Mutations in a two-helix minibinder against azurin

The target was bacterial azurin: MSMKQYALAGLFTLMAAPAMAAECSVVVESTDQMQFNTKEIVVSKACSAVEVELKHVGQIPKAAMGHNIVIAKAEDAAGVIADSMAVGVDKDYVKADDARILAHSALIGGGESTKFSIDPAKLEKDGAYEFFCTFPGHAAMMKGVVKVTD

The starting design was an 86-residue minibinder: QIQRLIRELREVTVPLVAVGSKAARHRRRLERLERLGQDPAEQRRLRRKIAALQPKIAELDRQVLGVERRMERVQRRMERRNGGRQ

Predicted complex (target, then binder):
Amino acid sequence: MSMKQYALAGLFTLMAAPAMAAECSVVVESTDQMQFNTKEIVVSKACSAVEVELKHVGQIPKAAMGHNIVIAKAEDAAGVIADSMAVGVDKDYVKADDARILAHSALIGGGESTKFSIDPAKLEKDGAYEFFCTFPGHAAMMKGVVKVTD
Amino acid sequence: QIQRLIRELREVTVPLVAVGSKAARHRRRLERLERLGQDPAEQRRLRRKIAALQPKIAELDRQVLGVERRMERVQRRMERRNGGRQ
Repeated sequence: MSMKQYALAGLFTLMAAPAMAAECSVVVESTDQMQFNTKEIVVSKACSAVEVELKHVGQIPKAAMGHNIVIAKAEDAAGVIADSMAVGVDKDYVKADDARILAHSALIGGGESTKFSIDPAKLEKDGAYEFFCTFPGHAAMMKGVVKVTD
Repeated sequence: QIQRLIRELREVTVPLVAVGSKAARHRRRLERLERLGQDPAEQRRLRRKIAALQPKIAELDRQVLGVERRMERVQRRMERRNGGRQ
């Protein structure tokens, strides 16, 4: 009865299936060198929401080196980038009420962080999705894929 | 070199943000007057001021796109050499 009870307590901890379990939160870093620290964000359909924290680990202010994350279908990315550039820094370079935008963060400057959520129900497992920064010109280097998993 | 292109981009985006912010301040005032139904002469003046800023914004937008295309070419070249980093 003694050692088996400790195994049961350990088993409850392992029932979260941490090696196979969906990660429902992620931290993405962005820099003064116009880089994200990843080319991929994973969104599991097992999550009710995926929380993304965007950190700007540089020092340059938002008006000169602002970063955000915007998520859209790959086929929509160019149009979203172009339309978002036109709205200006006071709108975080995100076009309001753009149905092509599936999720987005605020625009942040060096030393700042922001959080936003991705709804996996808006993404299809076999769909092609991208994330990118919409500050003017940044998507040339600050772009990646959103991978949808079970 | 990619670092030089990043500096060139900032040389364009800094004035772009400045001119864009000026246009946005005029637009906010115009939207307020439109909501209140006030001062049609000032509304017309603000529309002219916003329109007068558009040629500079369009020029700076073209310069952003030019630097962006150059950055994309450099990025693709780096990805070929490195076997497409993941």

The site was largely nonpolar and built mostly from target loops, including M34, I60, A63, A64, V89 and F135 to G137, with M85, A140 and M141 contributed by helices. The binder's first helix ran from I2, on target M141, to R28, which formed a salt bridge with target D90. Its second helix lay across target M85, P136 and A140. All structures were predicted, and every outcome came from a model's score for the interface, untested by experiment.

1. I to Y at position 6 ranked far worse than the starting design. I6, on the first helix, had packed against target Q33, M34 and M141. Tyrosine kept the methionines but lost Q33, and the binder shifted, giving up contacts at its positions 2, 9 and 13. New salt bridges to target D90 and K91 did not compensate. The ring was probably too bulky.

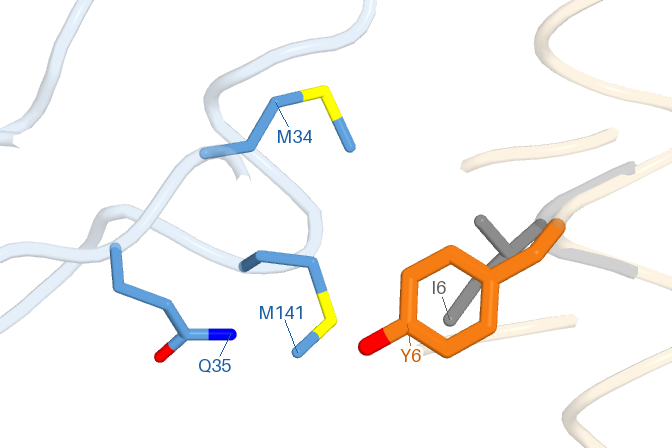
I to Y at position 6 near target M34, Q35 and M141, with the old binder laid onto the new pose, the old side chain gray, the new one orange and target residues blue. In every panel, a dashed line is a polar contact in that particular model; some don't hold up in repeat predictions, and the text doesn't count them.

2. I to L at position 50 left the ranking essentially unchanged. Neither side chain made steady contact with the target from this part of the second helix, which probably explained the indifference. Binder L65 picked up target M85 without evident benefit, and the starting sequence remained the working design.

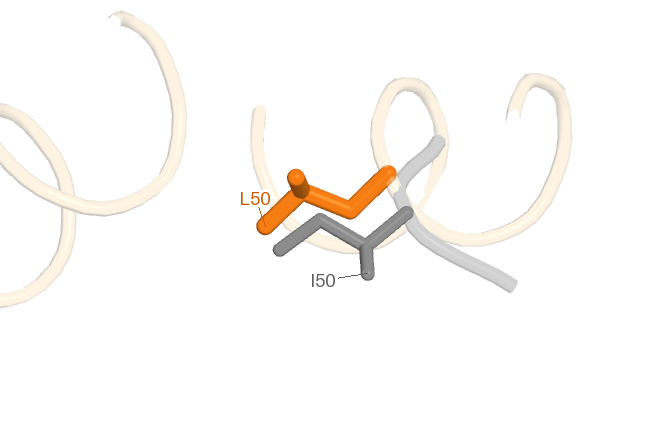
I to L at position 50, with no target residue close enough to draw.

3. T to I at position 13, with D to M at position 61, was expected to hurt badly. Isoleucine kept threonine's contact with target F135 and added P136, while methionine kept aspartate's contact with target M85 and added A86. The extra nonpolar packing did not explain the decline, and neither mutation could be singled out.

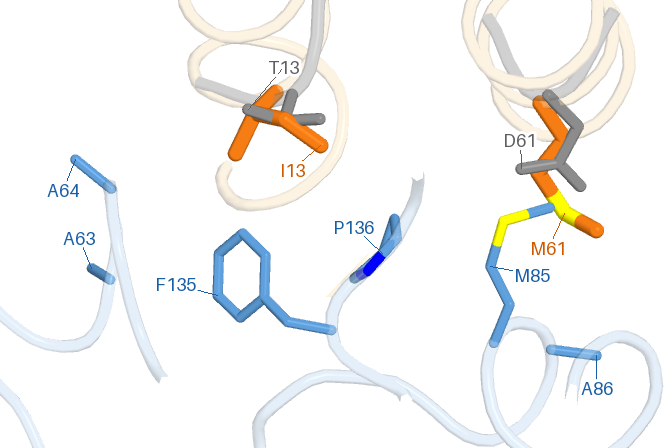
T to I at position 13 and D to M at position 61, with target A63, A64, M85, A86, F135 and P136.

4. L to S at position 9 and D to I at position 61 gave a variant far inferior by the score. L9 had rested on target M34 and G137, whereas serine only grazed G137, and binder I6 and T13 lost contacts too. The small polar residue may have loosened the first helix. However, I61 lay on target M85 and A86 just as methionine had in variant 3, so removing the aspartate was also suspect.

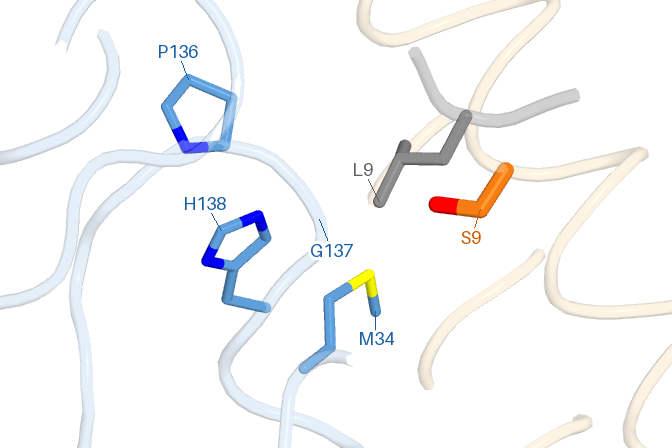
L to S at position 9, with target M34, P136, G137 and H138.

5. M to Q at position 71, together with Q to N at position 86, was expected to make a much weaker binder. The model could no longer place it with confidence. M71, on the second helix, had packed against target M34, A140 and M141, while the binder's terminal residue 86 had no steady contact. A polar amide among those nonpolar side chains seemed the likelier cause, though it was not tested alone.

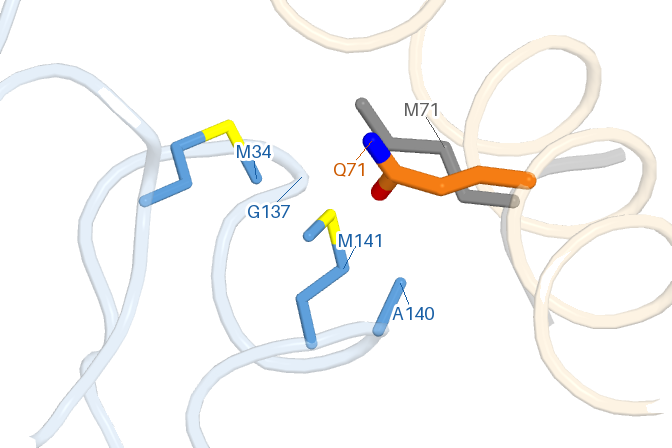
M to Q at position 71, laid onto the earlier pose, with target M34, G137, A140 and M141.

6. R to E at position 28 and E to R at position 68 ranked much worse, with no reliable pose. The first charge reversal put an acid where arginine had paired with target D90. The second put a long, positive side chain where glutamate had lain against target G137 and A140. Repulsion, crowding or both could have been responsible.

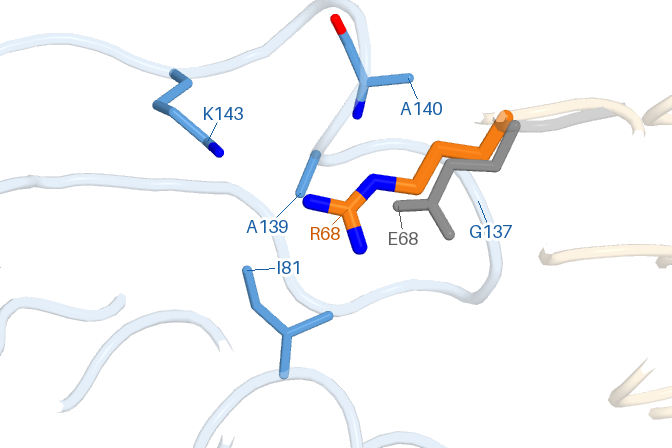
E to R at position 68, laid onto the earlier pose, with target I81, G137, A139, A140 and K143.

7. V to M at position 17, paired with E to H at position 72, was markedly inferior by the score. Methionine retained valine's packing on target A63, V89 and F135 and extended to Y93. Histidine sat on target A140 as glutamate had. With the old contacts preserved, the interface offered no clear reason for the drop.

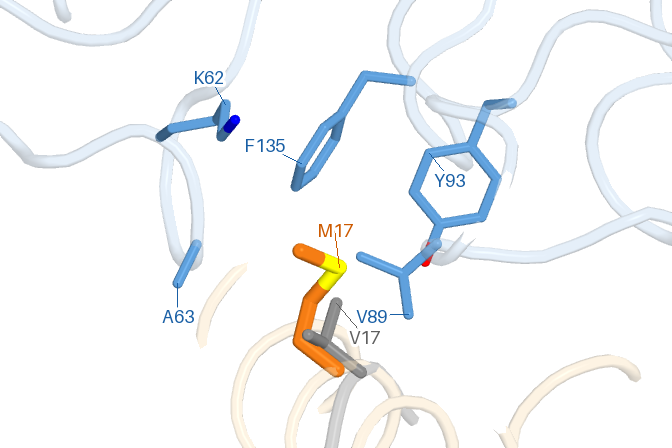
V to M at position 17, with target K62, A63, V89, Y93 and F135.

8. I to M at position 2 and L to D at position 9 were together expected to hurt severely. No dependable pose emerged. I2 had leaned on target M141, a role methionine might plausibly fill. Aspartate, though, brought a charge to where leucine had covered target M34 and G137, and the cost of burying it seemed the more probable explanation.

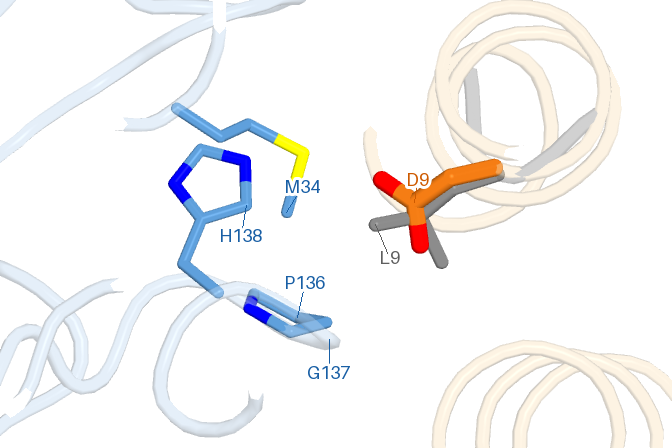
L to D at position 9, with target M34, P136, G137 and H138.

9. I to D at position 6, with E to P at position 72, ranked far below the working design. The binder's placement became uncertain. Aspartate replaced a hydrophobic side chain that had nestled against target M34 and M141, and proline, which cannot donate a backbone hydrogen bond, entered the second helix opposite target A140. Either could have disrupted the interface.

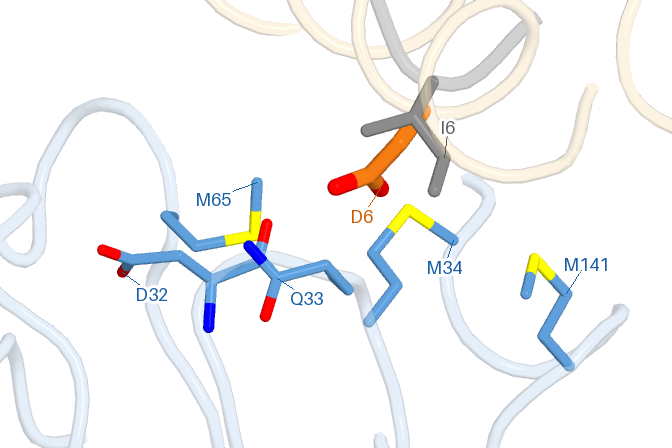
I to D at position 6, laid onto the earlier pose, with target D32, Q33, M34, M65 and M141.

10. A to L at position 24 and Q to E at position 75 gave what was expected to be a far weaker binder. Leucine, like alanine, only brushed target D90. Q75 had been in marginal contact with target K39, A140 and M141, and glutamate formed a salt bridge with K39. That pairing looked favorable, so the contacts did not account for the result.

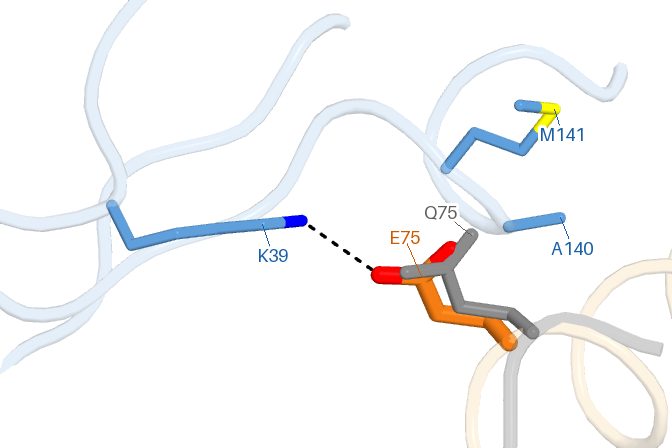
Q to E at position 75, with target K39, A140 and M141.

11. L to W at position 16 was expected to hurt greatly on its own. L16 had packed from the first helix onto target P136, and with tryptophan the model found no convincing pose. Both residues are hydrophobic, which suggested that the broad, rigid indole did not fit the space.

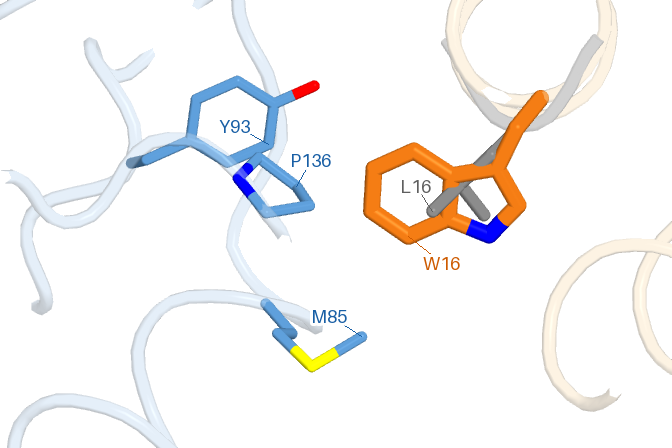
L to W at position 16, with target M85, Y93 and P136.

12. V to I at position 64 ranked far worse. Isoleucine packed from the second helix against target M85 and P136, the same partners valine had, so the contacts alone gave no explanation. The residues differ by a single carbon, and the fit here may have been too tight to accept it.

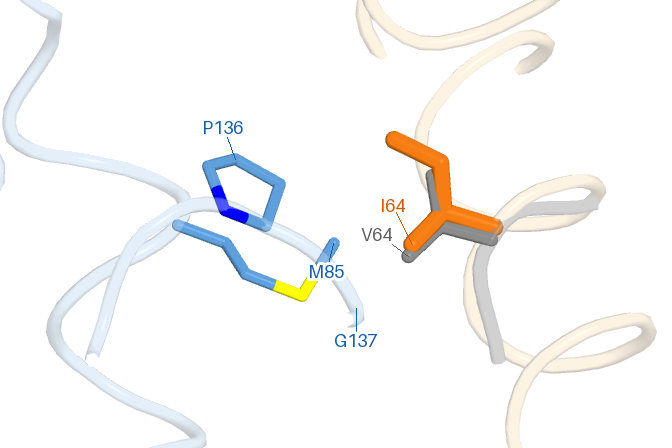
V to I at position 64, with target M85, P136 and G137.

13. L to P at position 16, combined with V to N at position 64, was greatly inferior by the score. The pose could not be resolved. Both original residues had packed on target P136, one from each helix. Proline may have distorted the first helix, and asparagine was probably too polar for the space beside target M85.

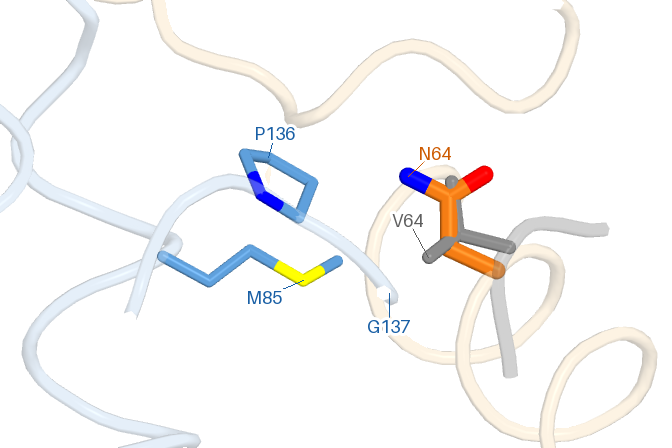
V to N at position 64, laid onto the earlier pose, with target M85, P136 and G137.

14. M to I at position 71 was expected to yield a much weaker binder. Isoleucine held target A140 but lost M34 and M141. The binder shifted, and its I6, T13 and V17 each shed packing, despite new polar contacts elsewhere. Hydrophobicity was apparently not enough: taken with variant 5, this suggested a need for a side chain both nonpolar and long.

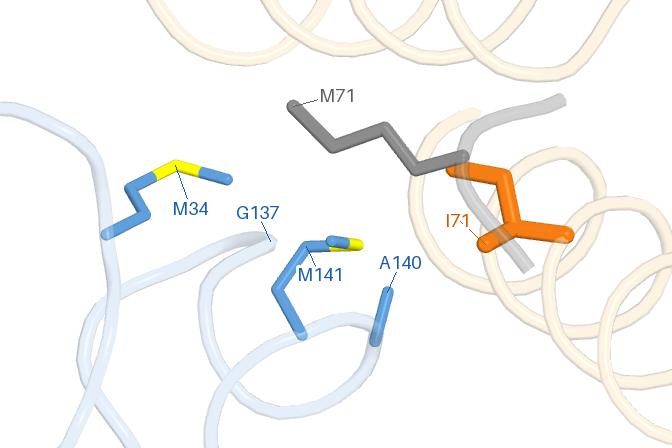
M to I at position 71, with target M34, G137, A140 and M141.

15. V to L at position 64 and E to Q at position 72 ranked much worse. Leucine kept target M85 but traded P136 for G137, and glutamine fell out of steady contact with target A140. Binder L16 also left target P136, and binder D61 left target M85. As in variant 12, a larger residue at 64 may have crowded the interface, although position 72 could have contributed.

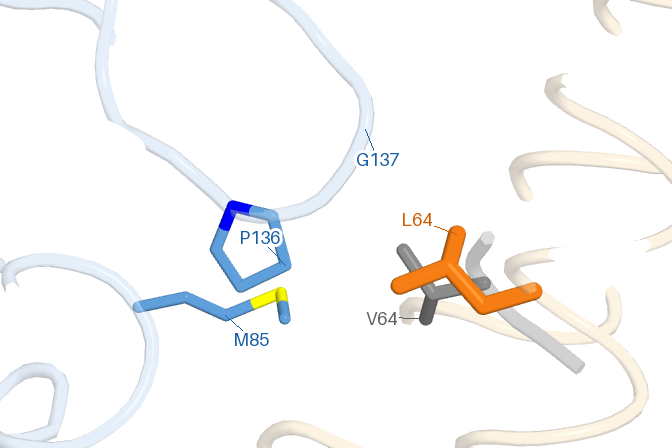
V to L at position 64, with target M85, P136 and G137.

16. R to M at position 10, with Q to L at position 75, was superior by the score. Methionine kept arginine's packing on target I60 and added target M65. Leucine settled onto target M141, which glutamine had only skimmed. Each mutation matched a nonpolar side chain to a nonpolar partner, a plausible source of the gain, though their shares could not be separated. Both were carried forward into the new working design.

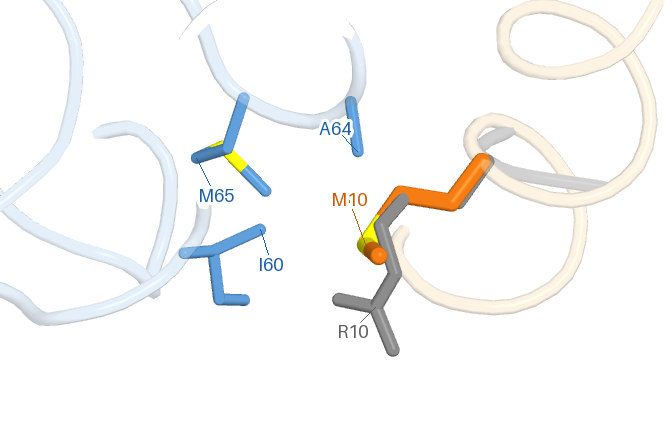
R to M at position 10, with target I60, A64 and M65.

17. G to E at position 20 was expected to help, ranking better than variant 16. Glycine had made no steady contact from the first helix. Glutamate packed against target G88 and Y93 and formed hydrogen bonds with Y93 and the backbone of target V89. It probably filled an empty spot while satisfying polar groups there, and may also have steadied the helix. This variant became the working design.

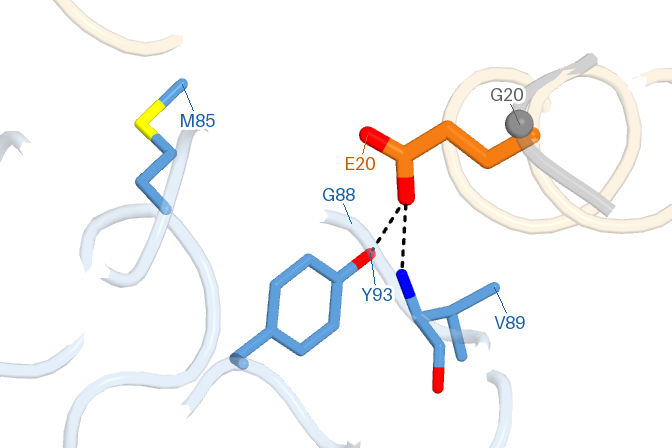
G to E at position 20, with target M85, G88, V89 and Y93.

18. E to F at both positions 20 and 72 was far inferior to the working design by the score. The model produced no trustworthy pose. A phenyl ring at 20 could not make glutamate's hydrogen bonds to target V89 and Y93, and one at 72 added bulk opposite target A140. The loss could have come from either position.

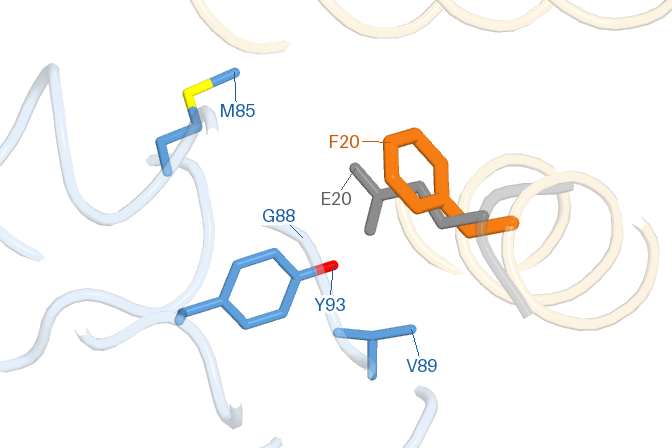
E to F at position 20, laid onto the earlier pose, with target M85, G88, V89 and Y93.

19. L to T at position 9 ranked about level with the working design and was not kept. Threonine held target M34 but lost G137. Binder M71 lost packing on target M34 and A140, while binder E68 gained hydrogen bonds to the backbone of target A139 and A140, perhaps offsetting it. Threonine's methyl group may have preserved nonpolar contact that serine and aspartate could not.

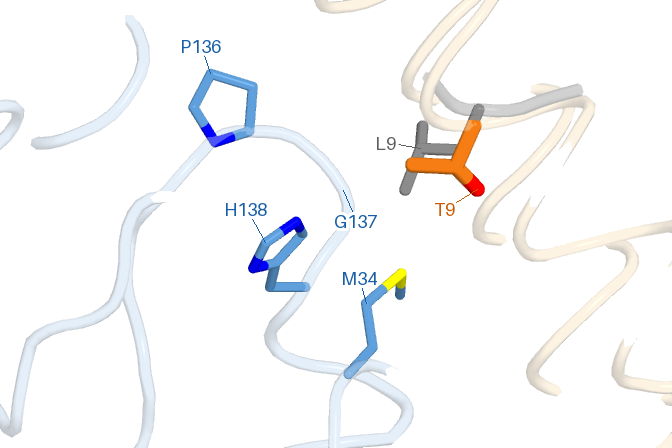
L to T at position 9, with target M34, P136, G137 and H138.

The best design was variant 17, which carried R to M at position 10, G to E at position 20 and Q to L at position 75. It ranked far better than the start, with a confidently predicted interface.

Its sequence was: QIQRLIRELMEVTVPLVAVESKAARHRRRLERLERLGQDPAEQRRLRRKIAALQPKIAELDRQVLGVERRMERVLRRMERRNGGRQ

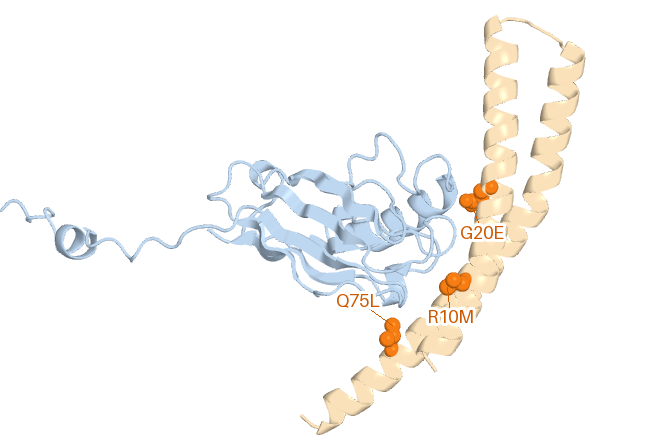
The final complex, with the target pale blue, the binder pale orange and side chains that differ from the start as orange spheres.

For this target, the predictions favored closely fitted nonpolar side chains across the middle of the site. Binder I6 and the long, flexible M71 covered target M34, with leucine or threonine acceptable at position 9. Binder L16 and the small V64 met target P136, and binder T13 and V17 lay on target F135. At the margins, the predictions favored binder M10 against target I60 and M65 together with binder L75 against target M141, and a hydrogen-bonding glutamate at position 20 beside target V89 and Y93.

They argued against large aromatics at binder positions 6 and 16, a larger residue at 64 and a shorter, branched one at 71. Variants with helical prolines, or with charges on the nonpolar patch, also fared poorly, as did all those replacing binder D61 or E72, though that evidence came only from paired mutations. Added contacts and salt bridges did not by themselves signal improvement; the predicted gains came from extending the edges of the interface while leaving its central packing in place.